# Side-chain edits to a minibinder against an RND transporter

The target was an RND transporter from Pseudomonadota, or possibly one domain of it. Its binding site spanned strands and loops, combining a methionine-rich hydrophobic patch with several polar groups.

Target sequence: MAGANVNAQAQEHAGHDMASATPNSADTALSVGEIKKVDRDTGKLTIKHGALTNLNMPGMTMAFKVQDPSMLDQVKAGDNIHFRVENLNGSLTVTKLETAK

Starting minibinder, 78 residues: SNISLKEIGYIRAFINALKEHPEEQIDEYIEFLKRIRRRLRRALRIEKDPEKRRKLEEVLREVIELIRYLERLKAANQ

Computed backbone of the complex, before any changes:
């Protein structure tokens, strides 16, 4: 919500200029990635992703837990996805997942 | 320059996730951790709040230790 002004300090770098920007889309924006591995034993997706701006993370390949186990059934290796990662209780977790086409 | 308390939390979560890392991404992990180390050092140069300085120092130590660990692991795979 007030994510546009996330920033006492991050503002000088974040590029969120104004409260007048697009308030409803920026907070729900999804990142892009490609599924490299679905690991059902650990409940994780290995994703080669672009920047995760909500985490200030550059593009890399990393494994994330999923919040909803049914997400493991929605994708397979090679799929392009839109997704969101949050810090849930000290664990980086996929909280939204959509197949991109 | 400044790092929020929420971002400190994300850095800790990232550290925890890397401890289970696949070796194939070890170079990417080291490079990102070094960027985090740089940001933490810059933040400590200007942060005046003692409690926030303590949290930044703790995380910086953890980042330094993890970089050392990953560099040793990378060298062992030589």
């Amino acid at each position: 919500m007030a994510g546009a002004n996330v920033n006492a300090q991050a503002q000088e770098h974040a590029g969120h200029d104004m409260a007048s920007a697009t308030p409803n889309s920026a907070d729900t924006a999804l990142s892009v990635g490609e599924i490299k591995k679905v690991d059902r034993d650990t409940g994780k997706l290995t994703i080669k992703h672009g920047a995760l701006t909500n985490l200030n993370m550059p593009g890399m390949t990393m494994a994330f837990k999923v919040q909803d186990p049914s997400m493991l059934d929605q994708v397979k290796a090679g799929d392009n996805i839109h997704f969101r990662v949050e810090n849930l209780n000290g664990s980086l977790t996929v909280t939204k997942l959509e197949t991109a086409k | 320059s400044n790092i929020s308390l929420k971002e400190i939390g994300y850095i800790r979560a990232f550290i925890n996730a890397l401890k289970e890392h696949p070796e194939e991404q070890i170079d990417e992990y080291i490079e990102f951790l070094k960027r985090i180390r740089r940001r933490l050092r810059r933040a400590l140069r200007i942060e005046k709040d003692p409690e926030k300085r303590r949290k930044l120092e703790e995380v910086l130590r953890e980042v330094i230790e993890l970089i050392r660990y990953l560099e040793r692991l990378k060298a062992a795979n030589q």

None of these binders was made or tested; their structures and binding effects were all predicted.

In the starting model, binder helix 1 set F14 against target M57, M60, M62 and L92, Y10 against target L55 and N87, and A13 against target N87, G90 and L92. Binder E7 hydrogen-bonded to target N56, the backbone of binder G9 to target N87, and binder E20 formed a salt bridge with target K44. In the following loop and helix 2, binder Q25 and E28 met target T61, binder Y29 lay on target M60, and binder F32 covered target M57, P58 and M60. Each trial edited the baseline, meaning the best design so far.

Trial 1. With E7→L and A13→L in helix 1 and Y29→M in helix 2, the design was predicted to bind far worse. No reliable pose emerged to show new contacts. Leucine could not supply the glutamate's hydrogen bond to target N56, and a larger residue at binder position 13 may have crowded target G90, but the effects could not be separated. The baseline stayed.

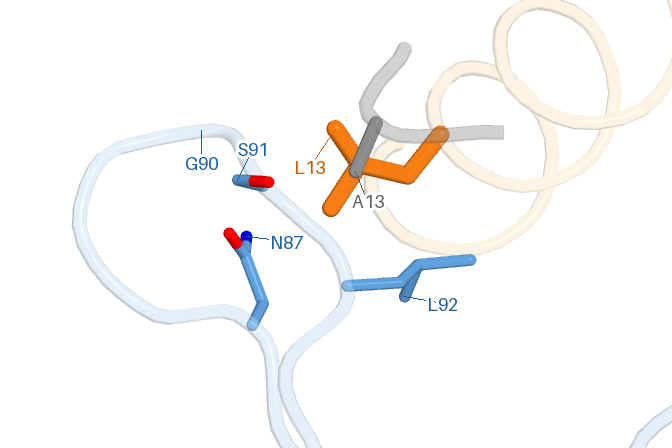
Binder A13→L beside target N87, G90, S91 and L92, with the old side chain gray, the new one orange and target residues blue. Here and below, any dashes link polar atoms that lie close in one sampled model; the text goes by what most predictions agree on, which may be fewer bonds.

Trial 2. Y29→L, alone in helix 2, gave a poorer predicted binder and was dropped. The tyrosine had rested on target M60, whereas the variant could not be placed with confidence. Aromatic rings often pair well with methionine, and leucine may have offered too small a surface.

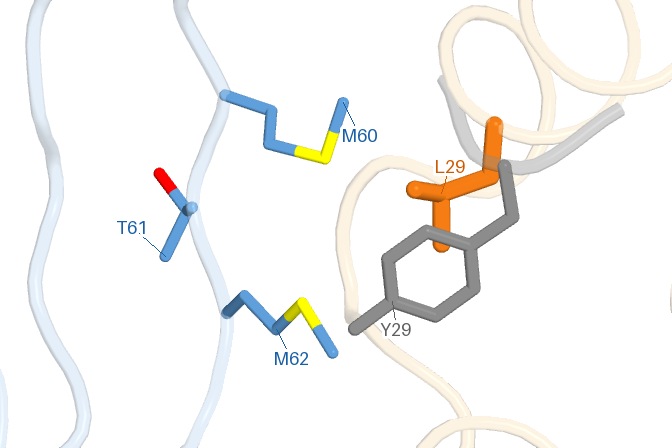
Binder Y29→L with target M60, T61 and M62.

Trial 3. N16→D and E20→K in helix 1 accompanied E28→N in helix 2, and predicted affinity fell sharply. Binder N16 had grazed target G90, E20 had paired with target K44, and E28 had bonded to the backbone of target T61. The new pose was uncertain. Repulsion between two lysines was plausible, though untested on its own. None of the edits was kept.

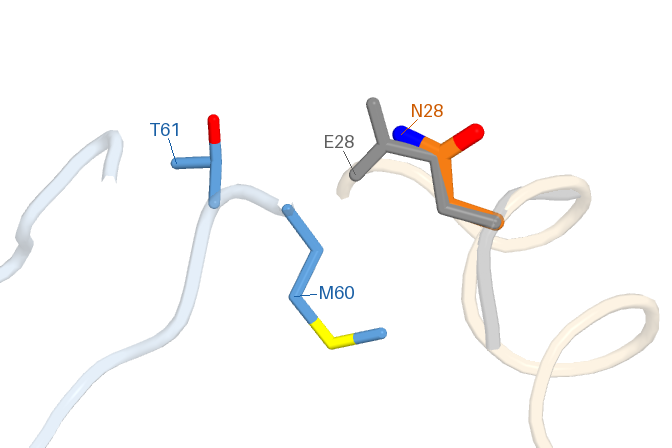
Binder E28→N near target M60 and T61, with the variant laid onto the earlier design's pose.

Trial 4. The loop edit Q25→K left predicted affinity about the same. Lysine leaned on target T61 as glutamine had, suggesting that the methylene groups common to both were enough for that contact. The baseline retained glutamine.

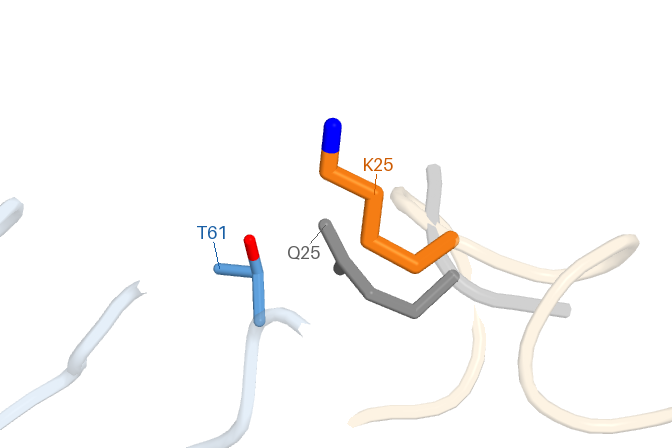
Binder Q25→K beside target T61.

Trial 5. E24→I, in the same loop, was predicted to bind far better. The glutamate had made no lasting contact, whereas isoleucine settled against target T46 and T61. Binder Q25 also gained a hydrogen bond to the backbone of target T61, and binder Y29 reached target M62. The branched hydrocarbon probably suited the threonines' methyl groups and helped seat the loop. This became the baseline.

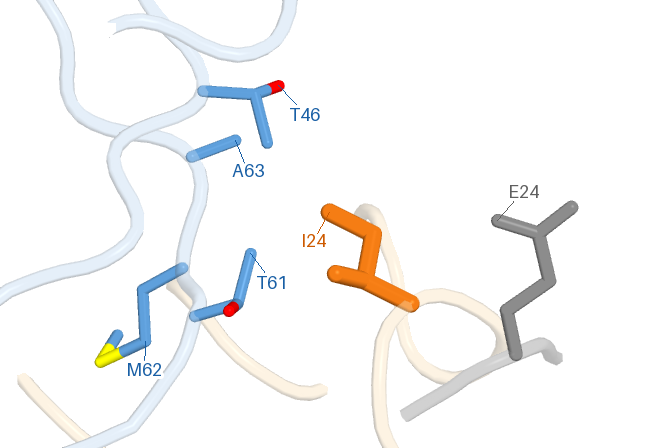
Binder E24→I with target T46, T61, M62 and A63.

Trial 6. After F14→M in helix 1, the design was expected to bind about as well as before. Methionine kept contact with target M57 and L92 but not M60 or M62, and binder N16 lost a hydrogen bond that the baseline made to the backbone of target G90. A flexible hydrophobic side chain apparently sufficed here, but the edit was not carried forward.

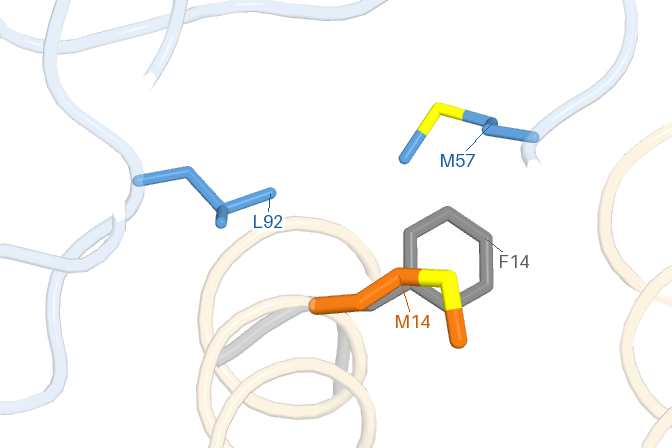
Binder F14→M near target M57 and L92, with the old binder laid onto the new pose.

Trial 7. Combining G9→H and F14→M in helix 1 with I24→Y in the loop lowered predicted affinity. Binder H9 preserved the backbone bond to target N87, M14 touched only target M57, and Y24 lay on target T46 and T61, adding a hydrogen bond to T46. Elsewhere, binder N16 lost its bond to target G90, and binder H21 parted from target K44 and A63. Those losses may have outweighed the new bond, though no single edit could be blamed. The baseline stood.

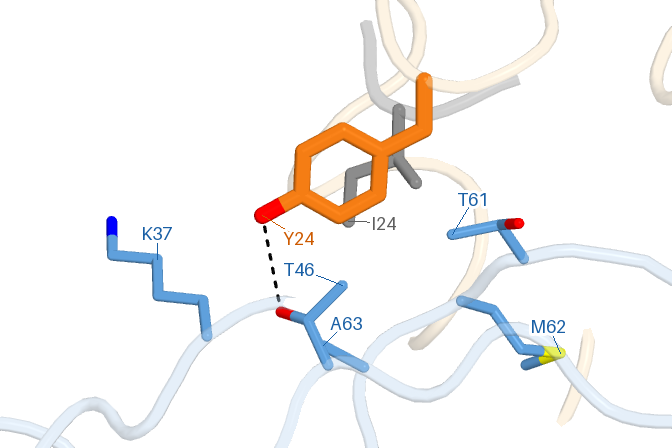
Binder I24→Y with target K37, T46, T61, M62 and A63.

Trial 8. Q25→S in the loop made little difference to predicted binding and was not kept. Serine still touched target T61 and bonded to its backbone, but fell short of target M60. Binder A17 gained contact with target M62, while binder A13, F14 and H21 lost their links to target N87, L92 and K44, respectively. A small polar residue seemed adequate at this position.

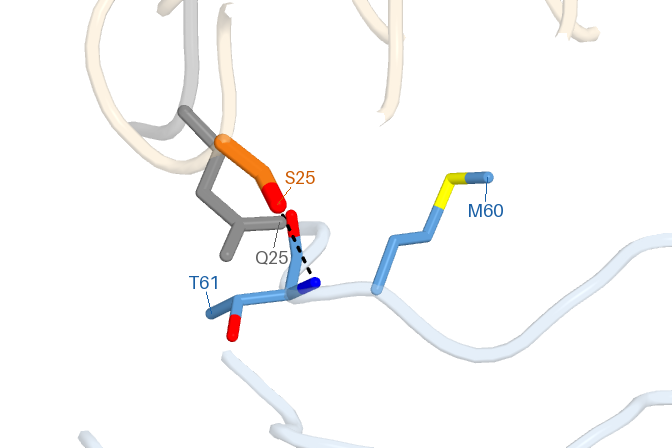
Binder Q25→S beside target M60 and T61.

Trial 9. A17→M in helix 1 produced a comparable predicted binder. Alanine had only brushed target M62, A63 and L92. Methionine made fuller contact with the first two, but binder Y29 lost target M62, so one contact may simply have replaced another. The baseline kept alanine.

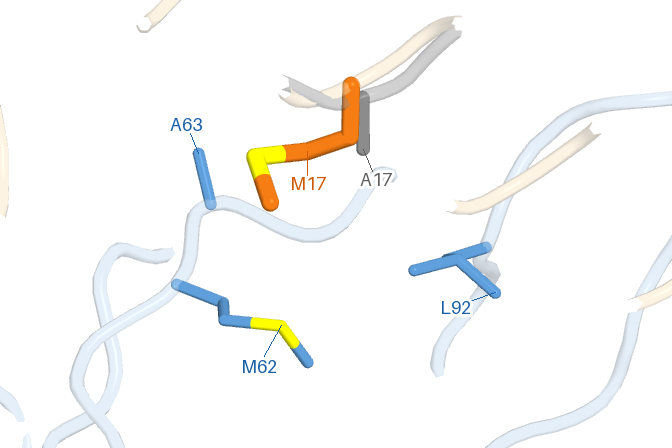
Binder A17→M with target M62, A63 and L92.

Trial 10. Y10→T, E31→R and E65→R changed helices 1, 2 and 3, respectively, and predicted affinity rose. Threonine retained the tyrosine's contact with target L55 but not those with target E86 and N87, and binder N16 lost its bond to target G90. Binder positions 31 and 65 had no persistent target contact before or after. The contacts did not explain the gain, and all three edits entered the baseline together.

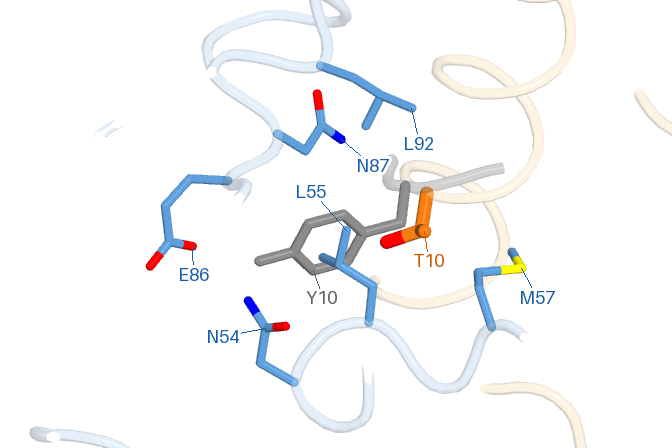
Binder Y10→T with target N54, L55, M57, E86, N87 and L92.

Trial 11. The design carrying E7→I, A13→R and E20→R, all in helix 1, was expected to be a much weaker binder and was discarded. Its placement was unresolved. The edits removed the glutamates that had paired with target N56 and K44, and put a long, charged side chain where alanine had fitted against target G90 and L92. Any of these could have contributed.

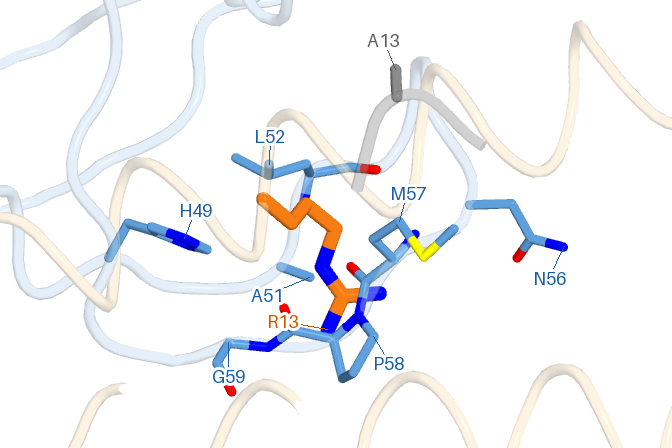
Binder A13→R, with the variant laid onto the earlier design's pose and target H49, A51, L52 and N56 through G59 drawn.

Trial 12. When T10→N in helix 1 joined I24→Y and Q25→W in the loop, predicted affinity fell steeply. Binder N10 stayed on target L55 and added a hydrogen bond to target N87. However, binder Y24 left target T46 and T61 and merely skimmed target K37, while W25 touched target T61 without the former backbone bond. Binder L18 also lost target M62. Two adjacent large rings may have unseated the loop. The baseline was unchanged.

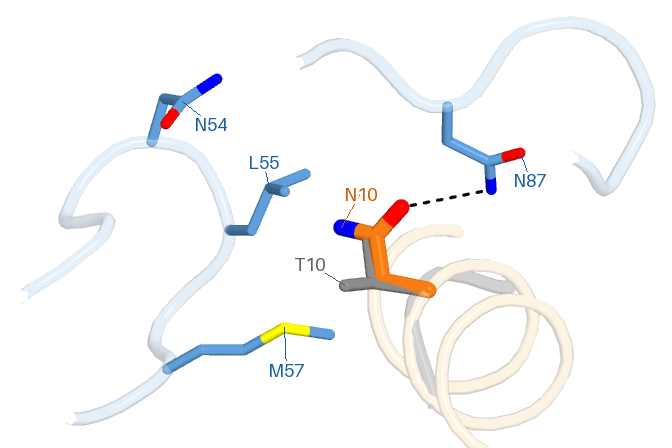
Binder T10→N with target N54, L55, M57 and N87.

Trial 13. F14→D in helix 1 made a far poorer predicted binder and was rejected. Phenylalanine had nestled among target M57, M62 and L92, and the variant had no dependable pose. Since methionine had been tolerated here, the likely problem was placing a short, charged group in a hydrophobic patch, more than losing the ring itself.

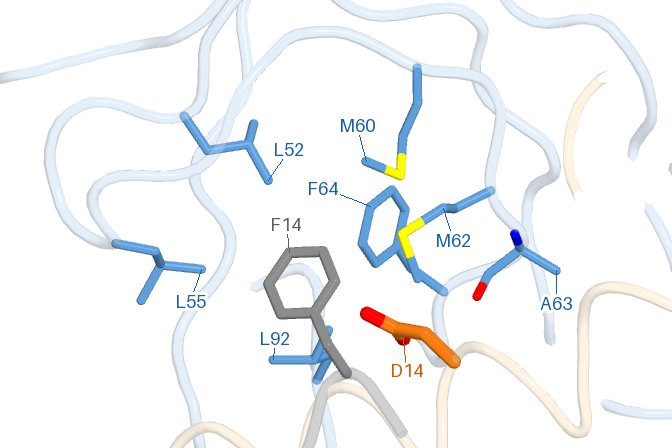
Binder F14→D, with the variant laid onto the earlier design's pose and target L52, L55, M60, M62, A63, F64 and L92 drawn.

Trial 14. With Q25→F in the loop, the design was predicted to bind far worse. The ring lay on target T46 and T61, giving up the hydrogen bond to the latter's backbone. Binder I24 lost target T46, and binder H21 lost target K44 and A63. Binder E28 gained contact with target M60 and a bond to the backbone of target T61, evidently too little to compensate. As lysine and serine had been tolerated, aromatic bulk probably displaced the neighboring residues. Glutamine stayed.

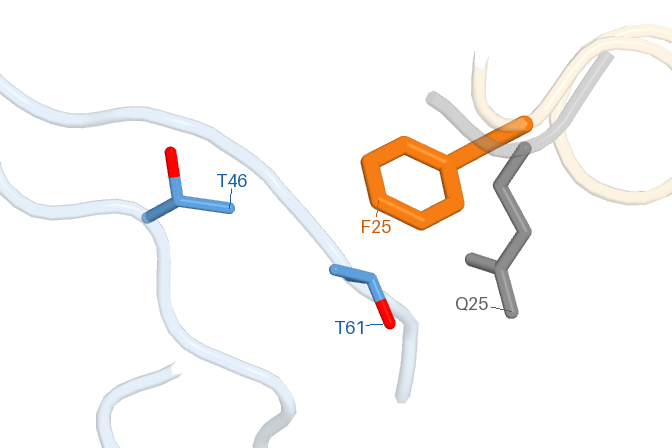
Binder Q25→F near target T46 and T61, with the old binder laid onto the new pose.

Trial 15. G9→S in helix 1 left predicted affinity essentially level. Serine preserved the backbone hydrogen bond to target N87 and also bonded to it through its side chain. Polar groups must give up water to pair with each other, which may explain why this brought no clear benefit. The edit was not adopted.

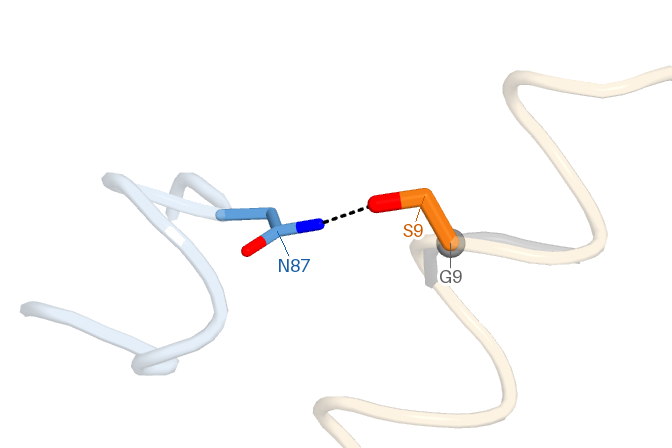
Binder G9→S beside target N87.

Trial 16. A13→I, F14→R and E20→D, together in helix 1, were expected to give a far weaker binder. The variant could not be positioned reliably. Isoleucine added bulk where alanine had met target G90 and L92, arginine brought charge to the position facing the target's methionines, and aspartate shortened the reach toward target K44. Each was a plausible cost, and none was carried forward.

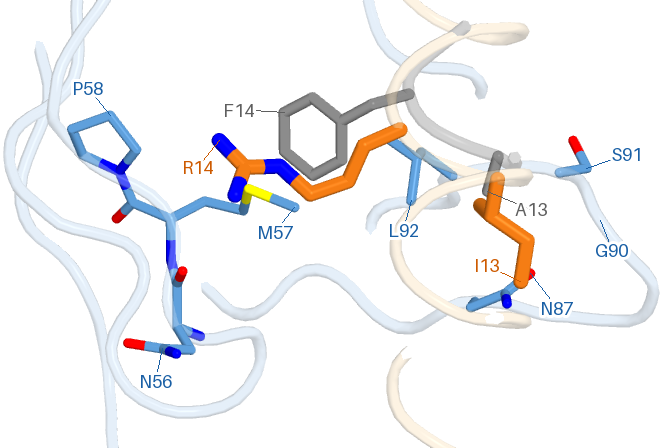
Binder F14→R and A13→I, with the variant laid onto the earlier design's pose and target N56, M57, P58, N87, G90, S91 and L92 drawn.

Trial 17. The helix 1 variant E7→Q was predicted to bind much like the baseline. The hydrogen bond to target N56 gave way to glancing contacts with target L55, N56 and M57, suggesting that this bond had contributed little. The baseline retained glutamate.

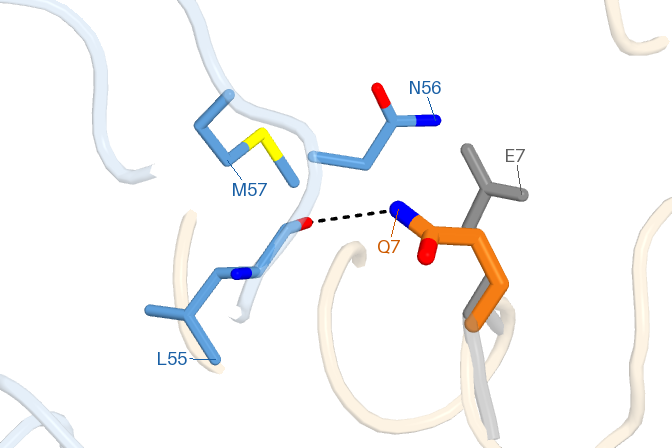
Binder E7→Q with target L55, N56 and M57.

Trial 18. I11→K in helix 1 caused a large fall in predicted affinity and was set aside. Isoleucine had only lightly touched target M57, lysine made no stable contact, and binder Y29 lost target M62. These small changes hardly accounted for the result. The isoleucine may have supported the binder's own helix packing, which a charged residue could disturb.

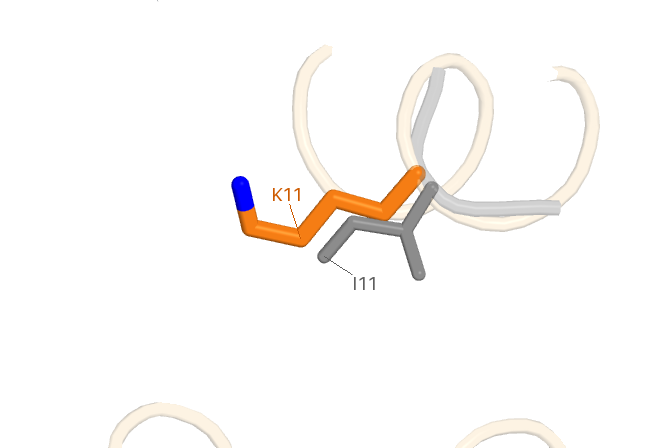
Binder I11→K, with the old binder laid onto the new pose and no target residue close enough to be drawn.

Trial 19. L18→M in helix 1 gave a better predicted binder. Both side chains contacted target M62, but with methionine, binder A17 and I24 also met that residue while binder F14 lost it. Binder N16 regained its hydrogen bond to the backbone of target G90. The unbranched, flexible chain may have let its neighbors fit more closely around target M62. The edit joined the baseline.

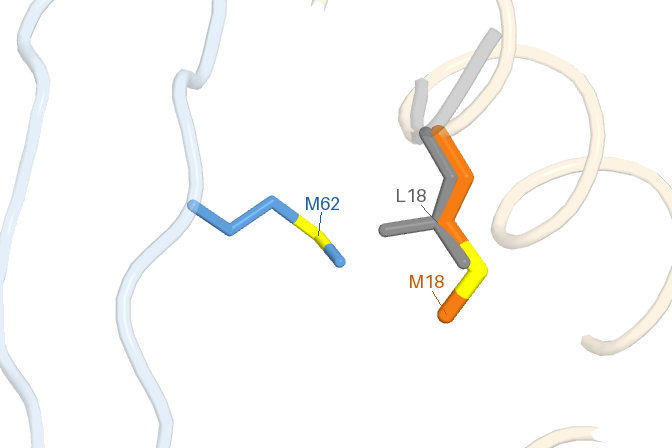
Binder L18→M beside target M62.

The best design came from trial 19 and carried Y10→T, L18→M, E24→I, E31→R and E65→R. It was predicted to bind far better than the start, and its interface was modelled with confidence.

Final sequence: SNISLKEIGTIRAFINAMKEHPEIQIDEYIRFLKRIRRRLRRALRIEKDPEKRRKLEEVLREVIRLIRYLERLKAANQ

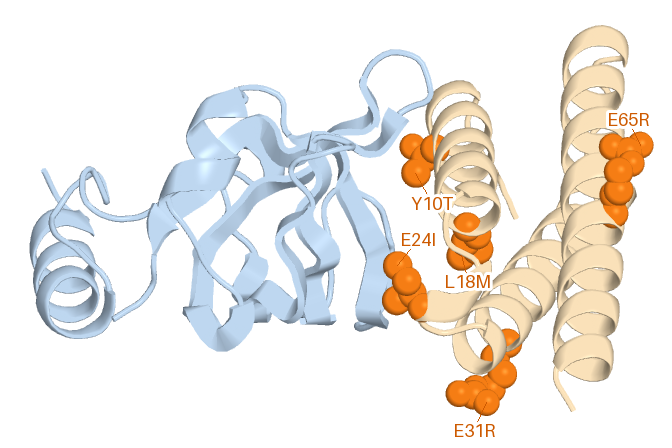
The whole final complex, with the target pale blue, the binder pale orange and side chains that differ from the start as orange spheres.

For this target, the predictions favored hydrophobic coverage of its methionines and nearby threonines. The clearest gain came from isoleucine at binder position 24, which finally lay across target T46, T61, M62 and A63. Methionine was preferred to leucine at binder position 18, facing target M62. Binder position 14 accepted phenylalanine or methionine against target M57 and L92, and tyrosine was preferred to leucine at binder position 29, over target M60. Binder F32 covered target M57, P58 and M60 but was never varied.

Around that core, the favored design kept a small binder A13 against target G90 and L92, and an acidic binder E20 that joined H21 at target K44, although A13 and E20 were edited only in combinations. Glutamine or serine at binder position 25 bonded to the backbone of target T61. Binder T10, R31 and R65 were favored only as a set, while mild polar edits at binder positions 7 and 9 changed little. The predictions argued against aspartate at binder position 14, lysine at 11 and a large aromatic at 25, and, less directly, against bulk at 13, tyrosine at 24 and positive charge opposite target K44.